# Designing a minibinder for a putative restriction endonuclease domain

The target is a putative restriction endonuclease domain-containing protein from Desulfobacteraceae.

Target sequence: MTAQLQDKNKMTPGEYLALEKSALDIKYEFFDGEAFAMVGAGRNHNRINVNLTVALGGKFKADKSTCNLFSNDMRVKIAENYVYPDIVIYCGDAEFEDDEFDTLTNPVVIMEILSDSTEVFDRGKKFAYYQTIPTLQEYILVSQKECRVEQYTRSGDGWLYRSYKGADRILKMESVNCELPLSEIYWDVEFESK

Starting binder: EELEVEVEVEVEIETEIEVEVEVEVEVDDEDNEVNIYVVVEDEDGDEYNPAYTVPLPDPGSYSVTKRITVFEDDGDIVIAPPGVEPTRR

All structures and binding outcomes here are computer predictions, not measurements.

## N49L, T53A, D76E and V84I

In the starting binder, the first working design, Asn49 hydrogen-bonds to target Arg148 and Tyr161. Thr53 rests on target Ala128, Asp76 forms a salt bridge with target Arg169, and Val84 has no lasting contact. Do these substitutions carry a binding penalty?

Prediction: Yes, a penalty, so they are dropped. Ala53 and Glu76 keep their partners, but Leu49 retains only a backbone hydrogen bond to target Tyr161. Losing the asparagine's polar side chain may matter, though no substitution is isolated.

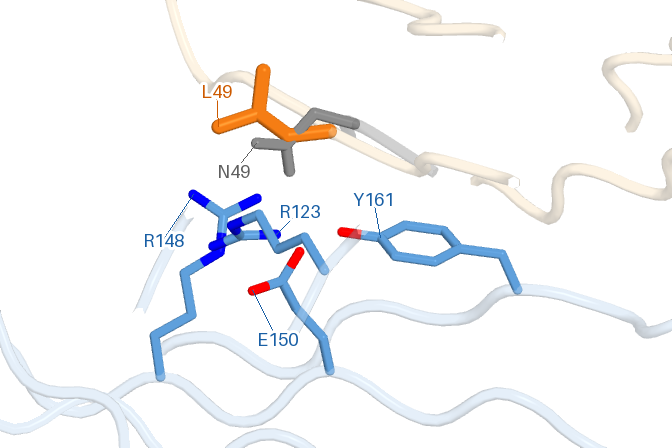
N49L beside target Arg123, Arg148, Glu150 and Tyr161, with the old side chain gray, the new one orange and target residues blue. Each close-up shows one of several predicted models, with close polar atoms joined by dashes; the text counts only contacts that most of the models share.

## D74S

Binder Asp74 sits in a loop without a steady partner on the target. Weaker or stronger: the binder with D74S?

Prediction: Neither, and the working design stays. Ser74 is just as unengaged, suggesting that this charge contributes little.

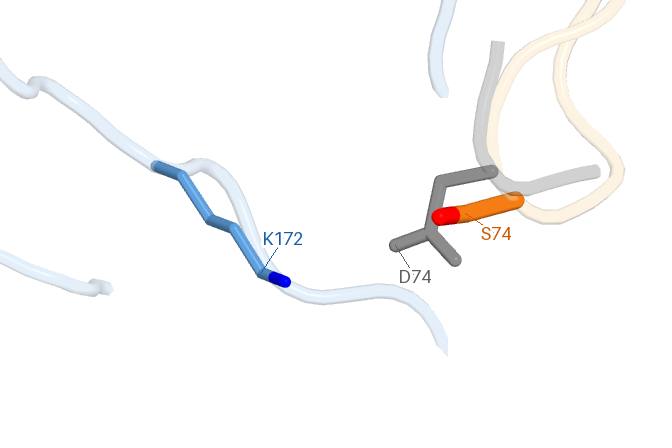
D74S with target Lys172.

## V78Q

Binder Val78, on a strand, lies against target Leu160 and Arg162. What happens to binding with glutamine here?

Prediction: Binding probably deteriorates, and Val78 stays. Gln78 touches the same residues, but its polar amide is likely a poorer neighbor for leucine.

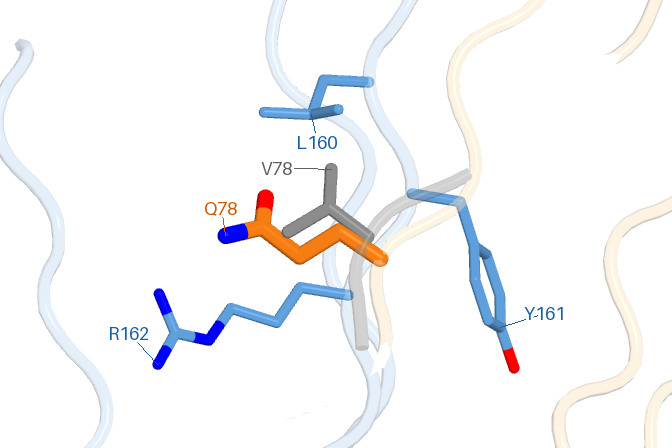
V78Q with target Leu160, Tyr161 and Arg162.

## I77D

Binder Ile77, on the same strand, only grazes target Tyr161 and Arg162. True or false: the I77D variant binds less tightly than the working design.

Prediction: True, by a wide margin, and it is rejected. No reliable complex emerges. Such light contacts do not explain this; perhaps aspartate, a poor strand former, unsettles the binder itself.

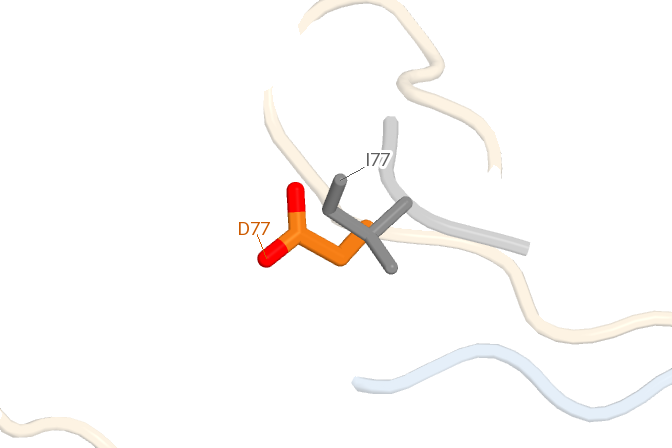
I77D, with no target residue near enough to be drawn.

## P50W

Binder Pro50, on another strand, nestles against target Tyr152 and Tyr161. Is there any binding penalty from P50W?

Prediction: None; it's a bonus, and this becomes the working design. The binder shifts, and Trp50 hydrogen-bonds to the backbone of target Trp159. Binder Asn49 trades its bonds to target Arg148 and Tyr161 for a backbone hydrogen bond to Tyr152. A bulkier side chain may suit this aromatic patch, though the shift complicates the explanation.

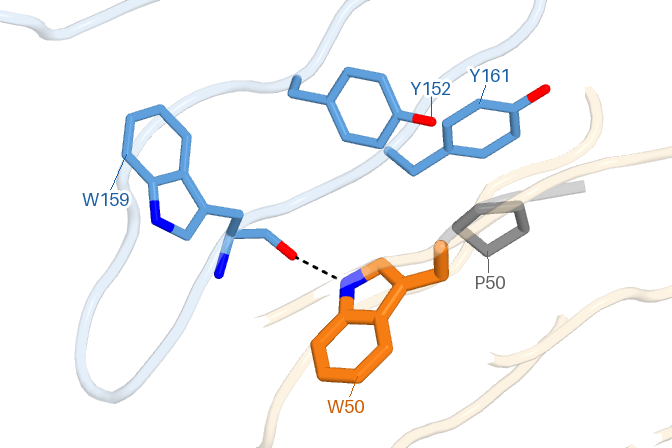
P50W with target Tyr152, Trp159 and Tyr161.

## D76Q

Binder Asp76 now forms salt bridges with target Arg162 and Arg169. Does D76Q make the binder weaker or stronger?

Prediction: Weaker, so Asp76 stays. Gln76 merely brushes target Arg162, Ser163 and Tyr164, and binder Asp73 also loses some of its hold on Arg162. A neutral amide presumably cannot replace a negative charge beside these arginines.

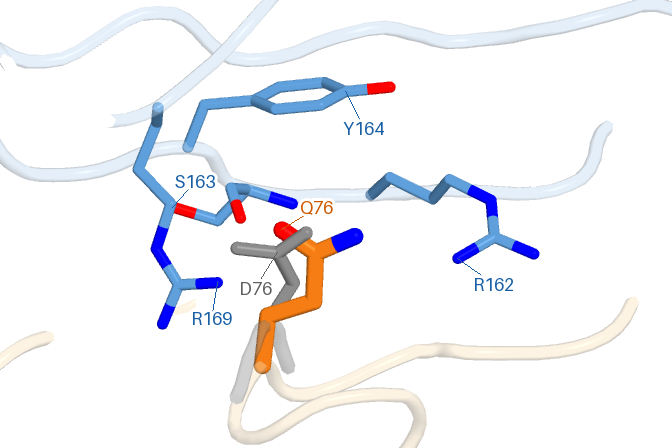
D76Q with target Arg162, Ser163, Tyr164 and Arg169.

## D73S

Binder Asp73 engages target Arg162 through a salt bridge, a backbone hydrogen bond and close packing. How does binding respond to D73S?

Prediction: It probably deteriorates sharply, and the variant is discarded. The binder has no dependable placement on the target. Serine is short and uncharged, so the salt bridge is the likely loss. The same exchange is tolerated at neighboring position 74, which lacks a partner.

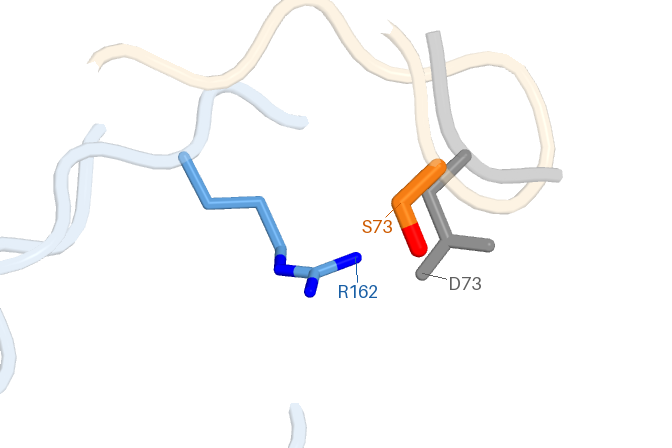
D73S with target Arg162.

## D28A, V78I, I79A and R89E

Binder Asp28 pairs with target Lys125, and Val78 touches target Leu160 and Arg162. Binder Ile79 lies against target Tyr161, their backbones hydrogen-bonded, while Arg89 has no regular contact. True or false: this variant binds less tightly than the working design.

Prediction: True, much less tightly, and nothing is kept. The complex cannot be modelled with confidence. Removing a charge at 28 and shrinking the side chain at 79 are both plausible causes, but cannot be separated from the other changes.

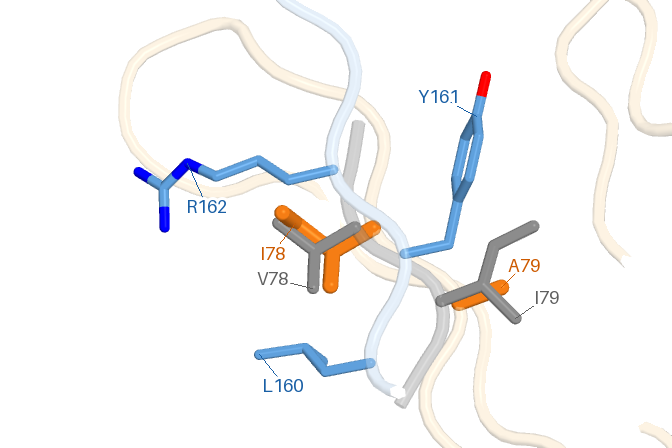
V78I and I79A with target Leu160, Tyr161 and Arg162.

## W50A

Binder Trp50 hydrogen-bonds to the backbone of target Trp159. Does W50A cost any binding?

Prediction: Yes, a great deal, so Trp50 stays. Ala50 touches target Tyr161, but the bond to Trp159 goes, as do contacts from binder Tyr52 and Val84 to target Gly158 and Leu160, respectively. A methyl group is probably too small for this site.

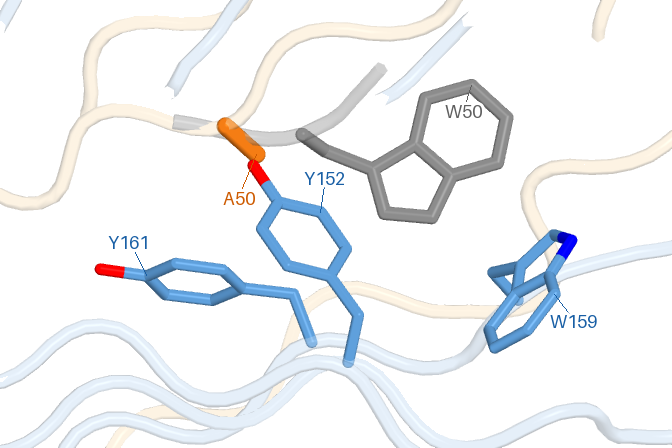
W50A with target Tyr152, Trp159 and Tyr161.

## E33R, E47G, D76E and V84T

Binder Glu33 forms a salt bridge with target Lys125, and Glu47 a backbone hydrogen bond with target Arg148. Asp76 pairs with target Arg162 and Arg169, and Val84 leans on target Leu160. Weaker or stronger with these substitutions?

Prediction: Far weaker, and all are dropped. No trustworthy binding arrangement appears. Arg33 could repel the target's lysine and Gly47 could loosen its strand, but neither is tested alone.

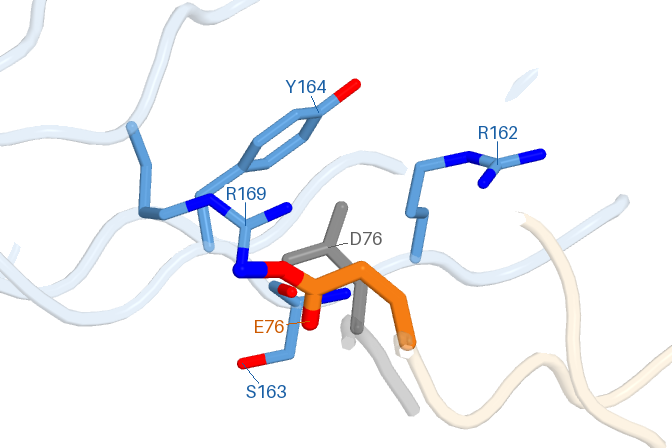
D76E with target Arg162, Ser163, Tyr164 and Arg169.

## A51L, D76S, I77W and P81S

Binder Ala51 touches target Phe127, and Asp76 pairs with target Arg162 and Arg169. Ile77 shares a backbone hydrogen bond with target Ser163, and Pro81 rests on target Gly158, Trp159 and Leu160. What becomes of binding in this variant?

Prediction: It probably falls steeply, leaving the working design unchanged. The binder moves, with Leu51 meeting target Gly124 and Lys125, and Ser81 bonding backbone to backbone with target Trp159. Trp77 makes only glancing contact, and Ser76 replaces the salt bridges with a hydrogen bond to the backbone of target Ser163. The lost charge echoes D76Q, though it may be only part of the cause.

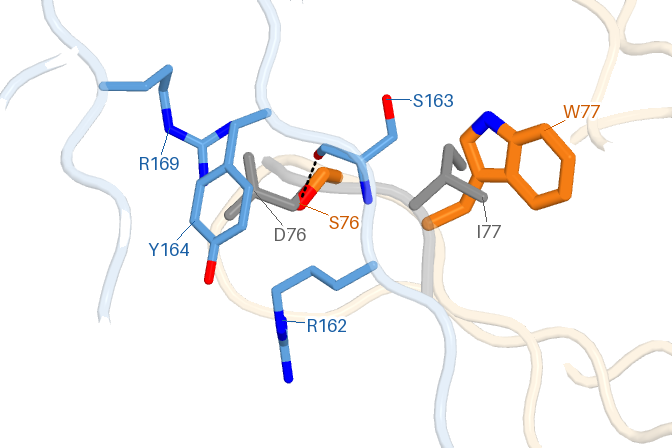
D76S and I77W with target Arg162, Ser163, Tyr164 and Arg169.

## I79Y

Binder Ile79 meets target Tyr161 through both packing and a backbone hydrogen bond. True or false: I79Y binds less tightly than the working design.

Prediction: True, far less tightly, so Ile79 stays. The model finds no convincing fit. A tyrosine ring may be too bulky where the two backbones must come together.

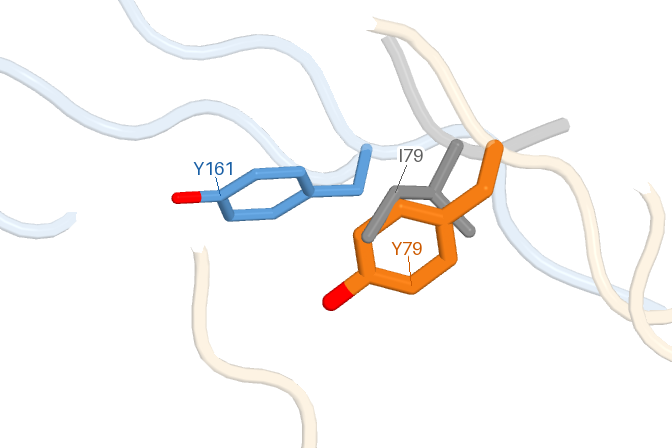
I79Y with target Tyr161.

## E33D, W50I, A51I and P82S

Binder Glu33 pairs with target Lys125, Trp50 bonds to the backbone of target Trp159, and Ala51 touches target Phe127. Pro82 has no stable contact. Is there a binding penalty from this set?

Prediction: No, a gain, and the whole set enters the working design. Ile50 fits against target Tyr152, Trp159 and Tyr161. Ile51 contacts Gly124 and Phe127 in a target helix and makes a backbone hydrogen bond to Gln131. Asp33 and Ser82 have no steady partners. Added hydrophobic packing is a plausible reason, though no single substitution can be credited.

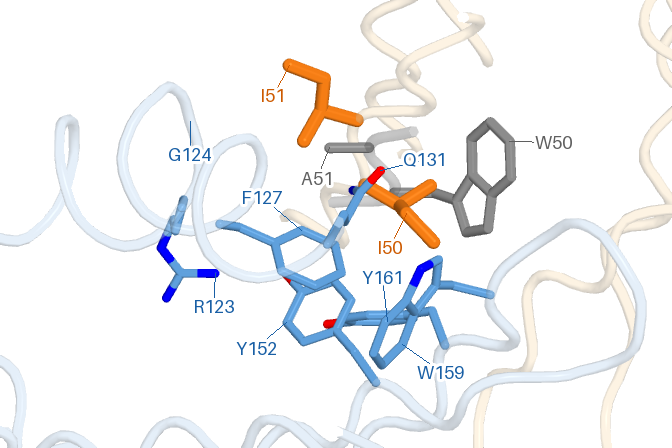
A51I and W50I with target Arg123, Gly124, Phe127, Gln131, Tyr152, Trp159 and Tyr161.

## P81I

Binder Pro81 now sits against target Trp159. Is the binder weaker or stronger with P81I?

Prediction: Much stronger, and it becomes the working design. Ile81 forms a backbone hydrogen bond with target Trp159. Elsewhere, binder Asp33 takes over from Asp28 at target Lys125, Asn49 bonds to target Arg123, and Ile51 reaches target Val120.

Unlike proline, isoleucine has a backbone NH and favors strands, which may improve pairing with the target. Ser81 also bonds to Trp159 in an earlier, poorer variant, so that bond is no guarantee.

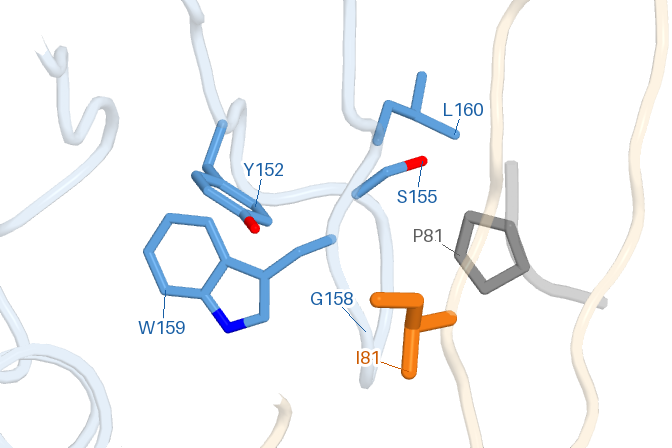
P81I with target Tyr152, Ser155, Gly158, Trp159 and Leu160.

## I50H, D76N, V78I and I81E

Binder Ile50 touches target Tyr161, Asp76 pairs with target Arg162 and Arg169, and Val78 contacts target Leu160. Ile81 bonds through its backbone to target Trp159. What happens to binding with these substitutions?

Prediction: It probably declines, and none is retained. His50 hydrogen-bonds to target Tyr152, Ile78 contacts Arg162 instead of Leu160, and Glu81 keeps the backbone bond. Asn76 only skims target Arg169. The missing salt bridges again offer an explanation, although the other changes may contribute.

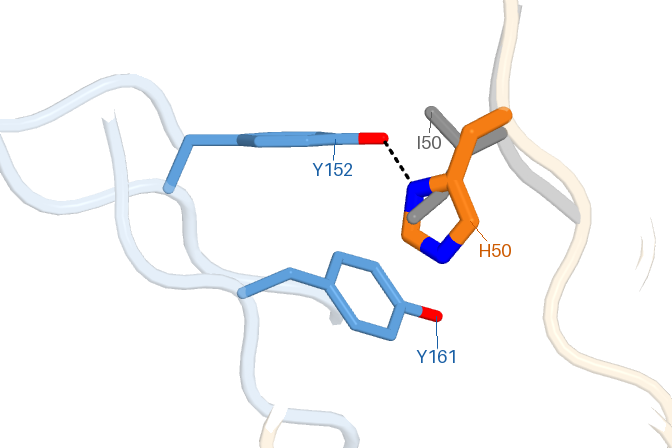
I50H with target Tyr152 and Tyr161.

## D31L, E47Y, I51H and T53K

Binder Asp31 pairs with target Lys125, while Glu47 scarcely reaches target Arg148. Ile51 covers target Val120, Arg123 and Gly124. Thr53 lies against target Gly124, Lys125 and Ala128, hydrogen-bonding to the Lys125 backbone. True or false: this variant binds less tightly than the working design.

Prediction: True, far less tightly, and it is set aside. Leu31 loses its salt bridge, as does the unchanged Asp33, and Tyr47 remains marginal. His51 and Lys53 gain backbone hydrogen bonds to target Gln131 but cover less of the helix. Poorer packing and lost charge pairing probably combine, in unknown shares.

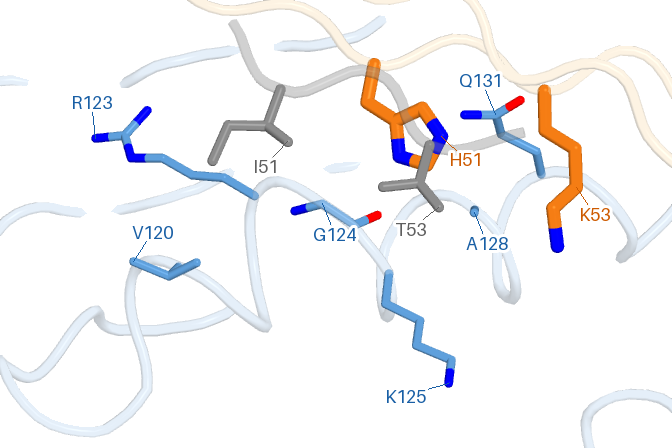
I51H and T53K with target Val120, Arg123, Gly124, Lys125, Ala128 and Gln131.

## What this target wants from a binder

The best design carries E33D, P50I, A51I, P81I and P82S. It is predicted to bind far better than the starting binder, with a confidently modelled interface.

Final binder: EELEVEVEVEVEIETEIEVEVEVEVEVDDEDNDVNIYVVVEDEDGDEYNIIYTVPLPDPGSYSVTKRITVFEDDGDIVIAISGVEPTRR

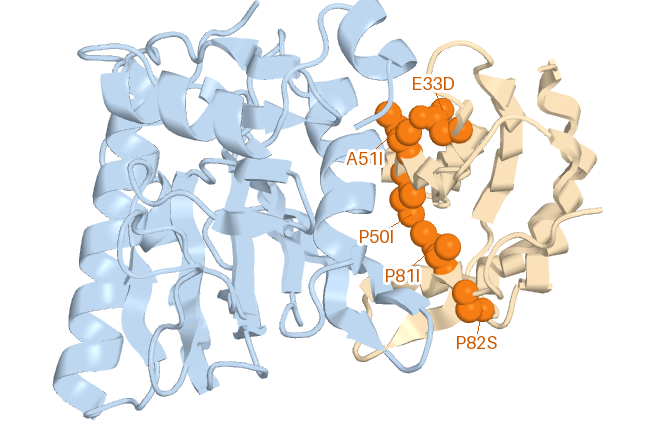
The final complex, with the target pale blue, the binder pale orange and side chains that differ from the start shown as orange spheres.

The predictions favor a binder strand that pairs with the target's backbone, with Ile79 bonding to target Tyr161 and Ile81 to target Trp159. Hydrophobic Val78 beside target Leu160 and Ile77 on the same strand are worth keeping.

They also favor a substantial hydrophobic side chain at binder position 50, against target Tyr161. In the best design, Ile51 and Thr53 cover the target helix between Val120 and Ala128, although their individual contributions are untested.

Binder positions 73 and 76 do best as aspartates, facing target Arg162 and, for 76, Arg169. Binder Asp31 and Asp33 pair with target Lys125 and Asp46 with Lys165, with less direct evidence of their value.

The changes to avoid, on these predictions, are neutralizing 73 or 76, shrinking 50 to alanine, returning proline to 81, and placing aspartate at 77, glutamine at 78 or tyrosine at 79.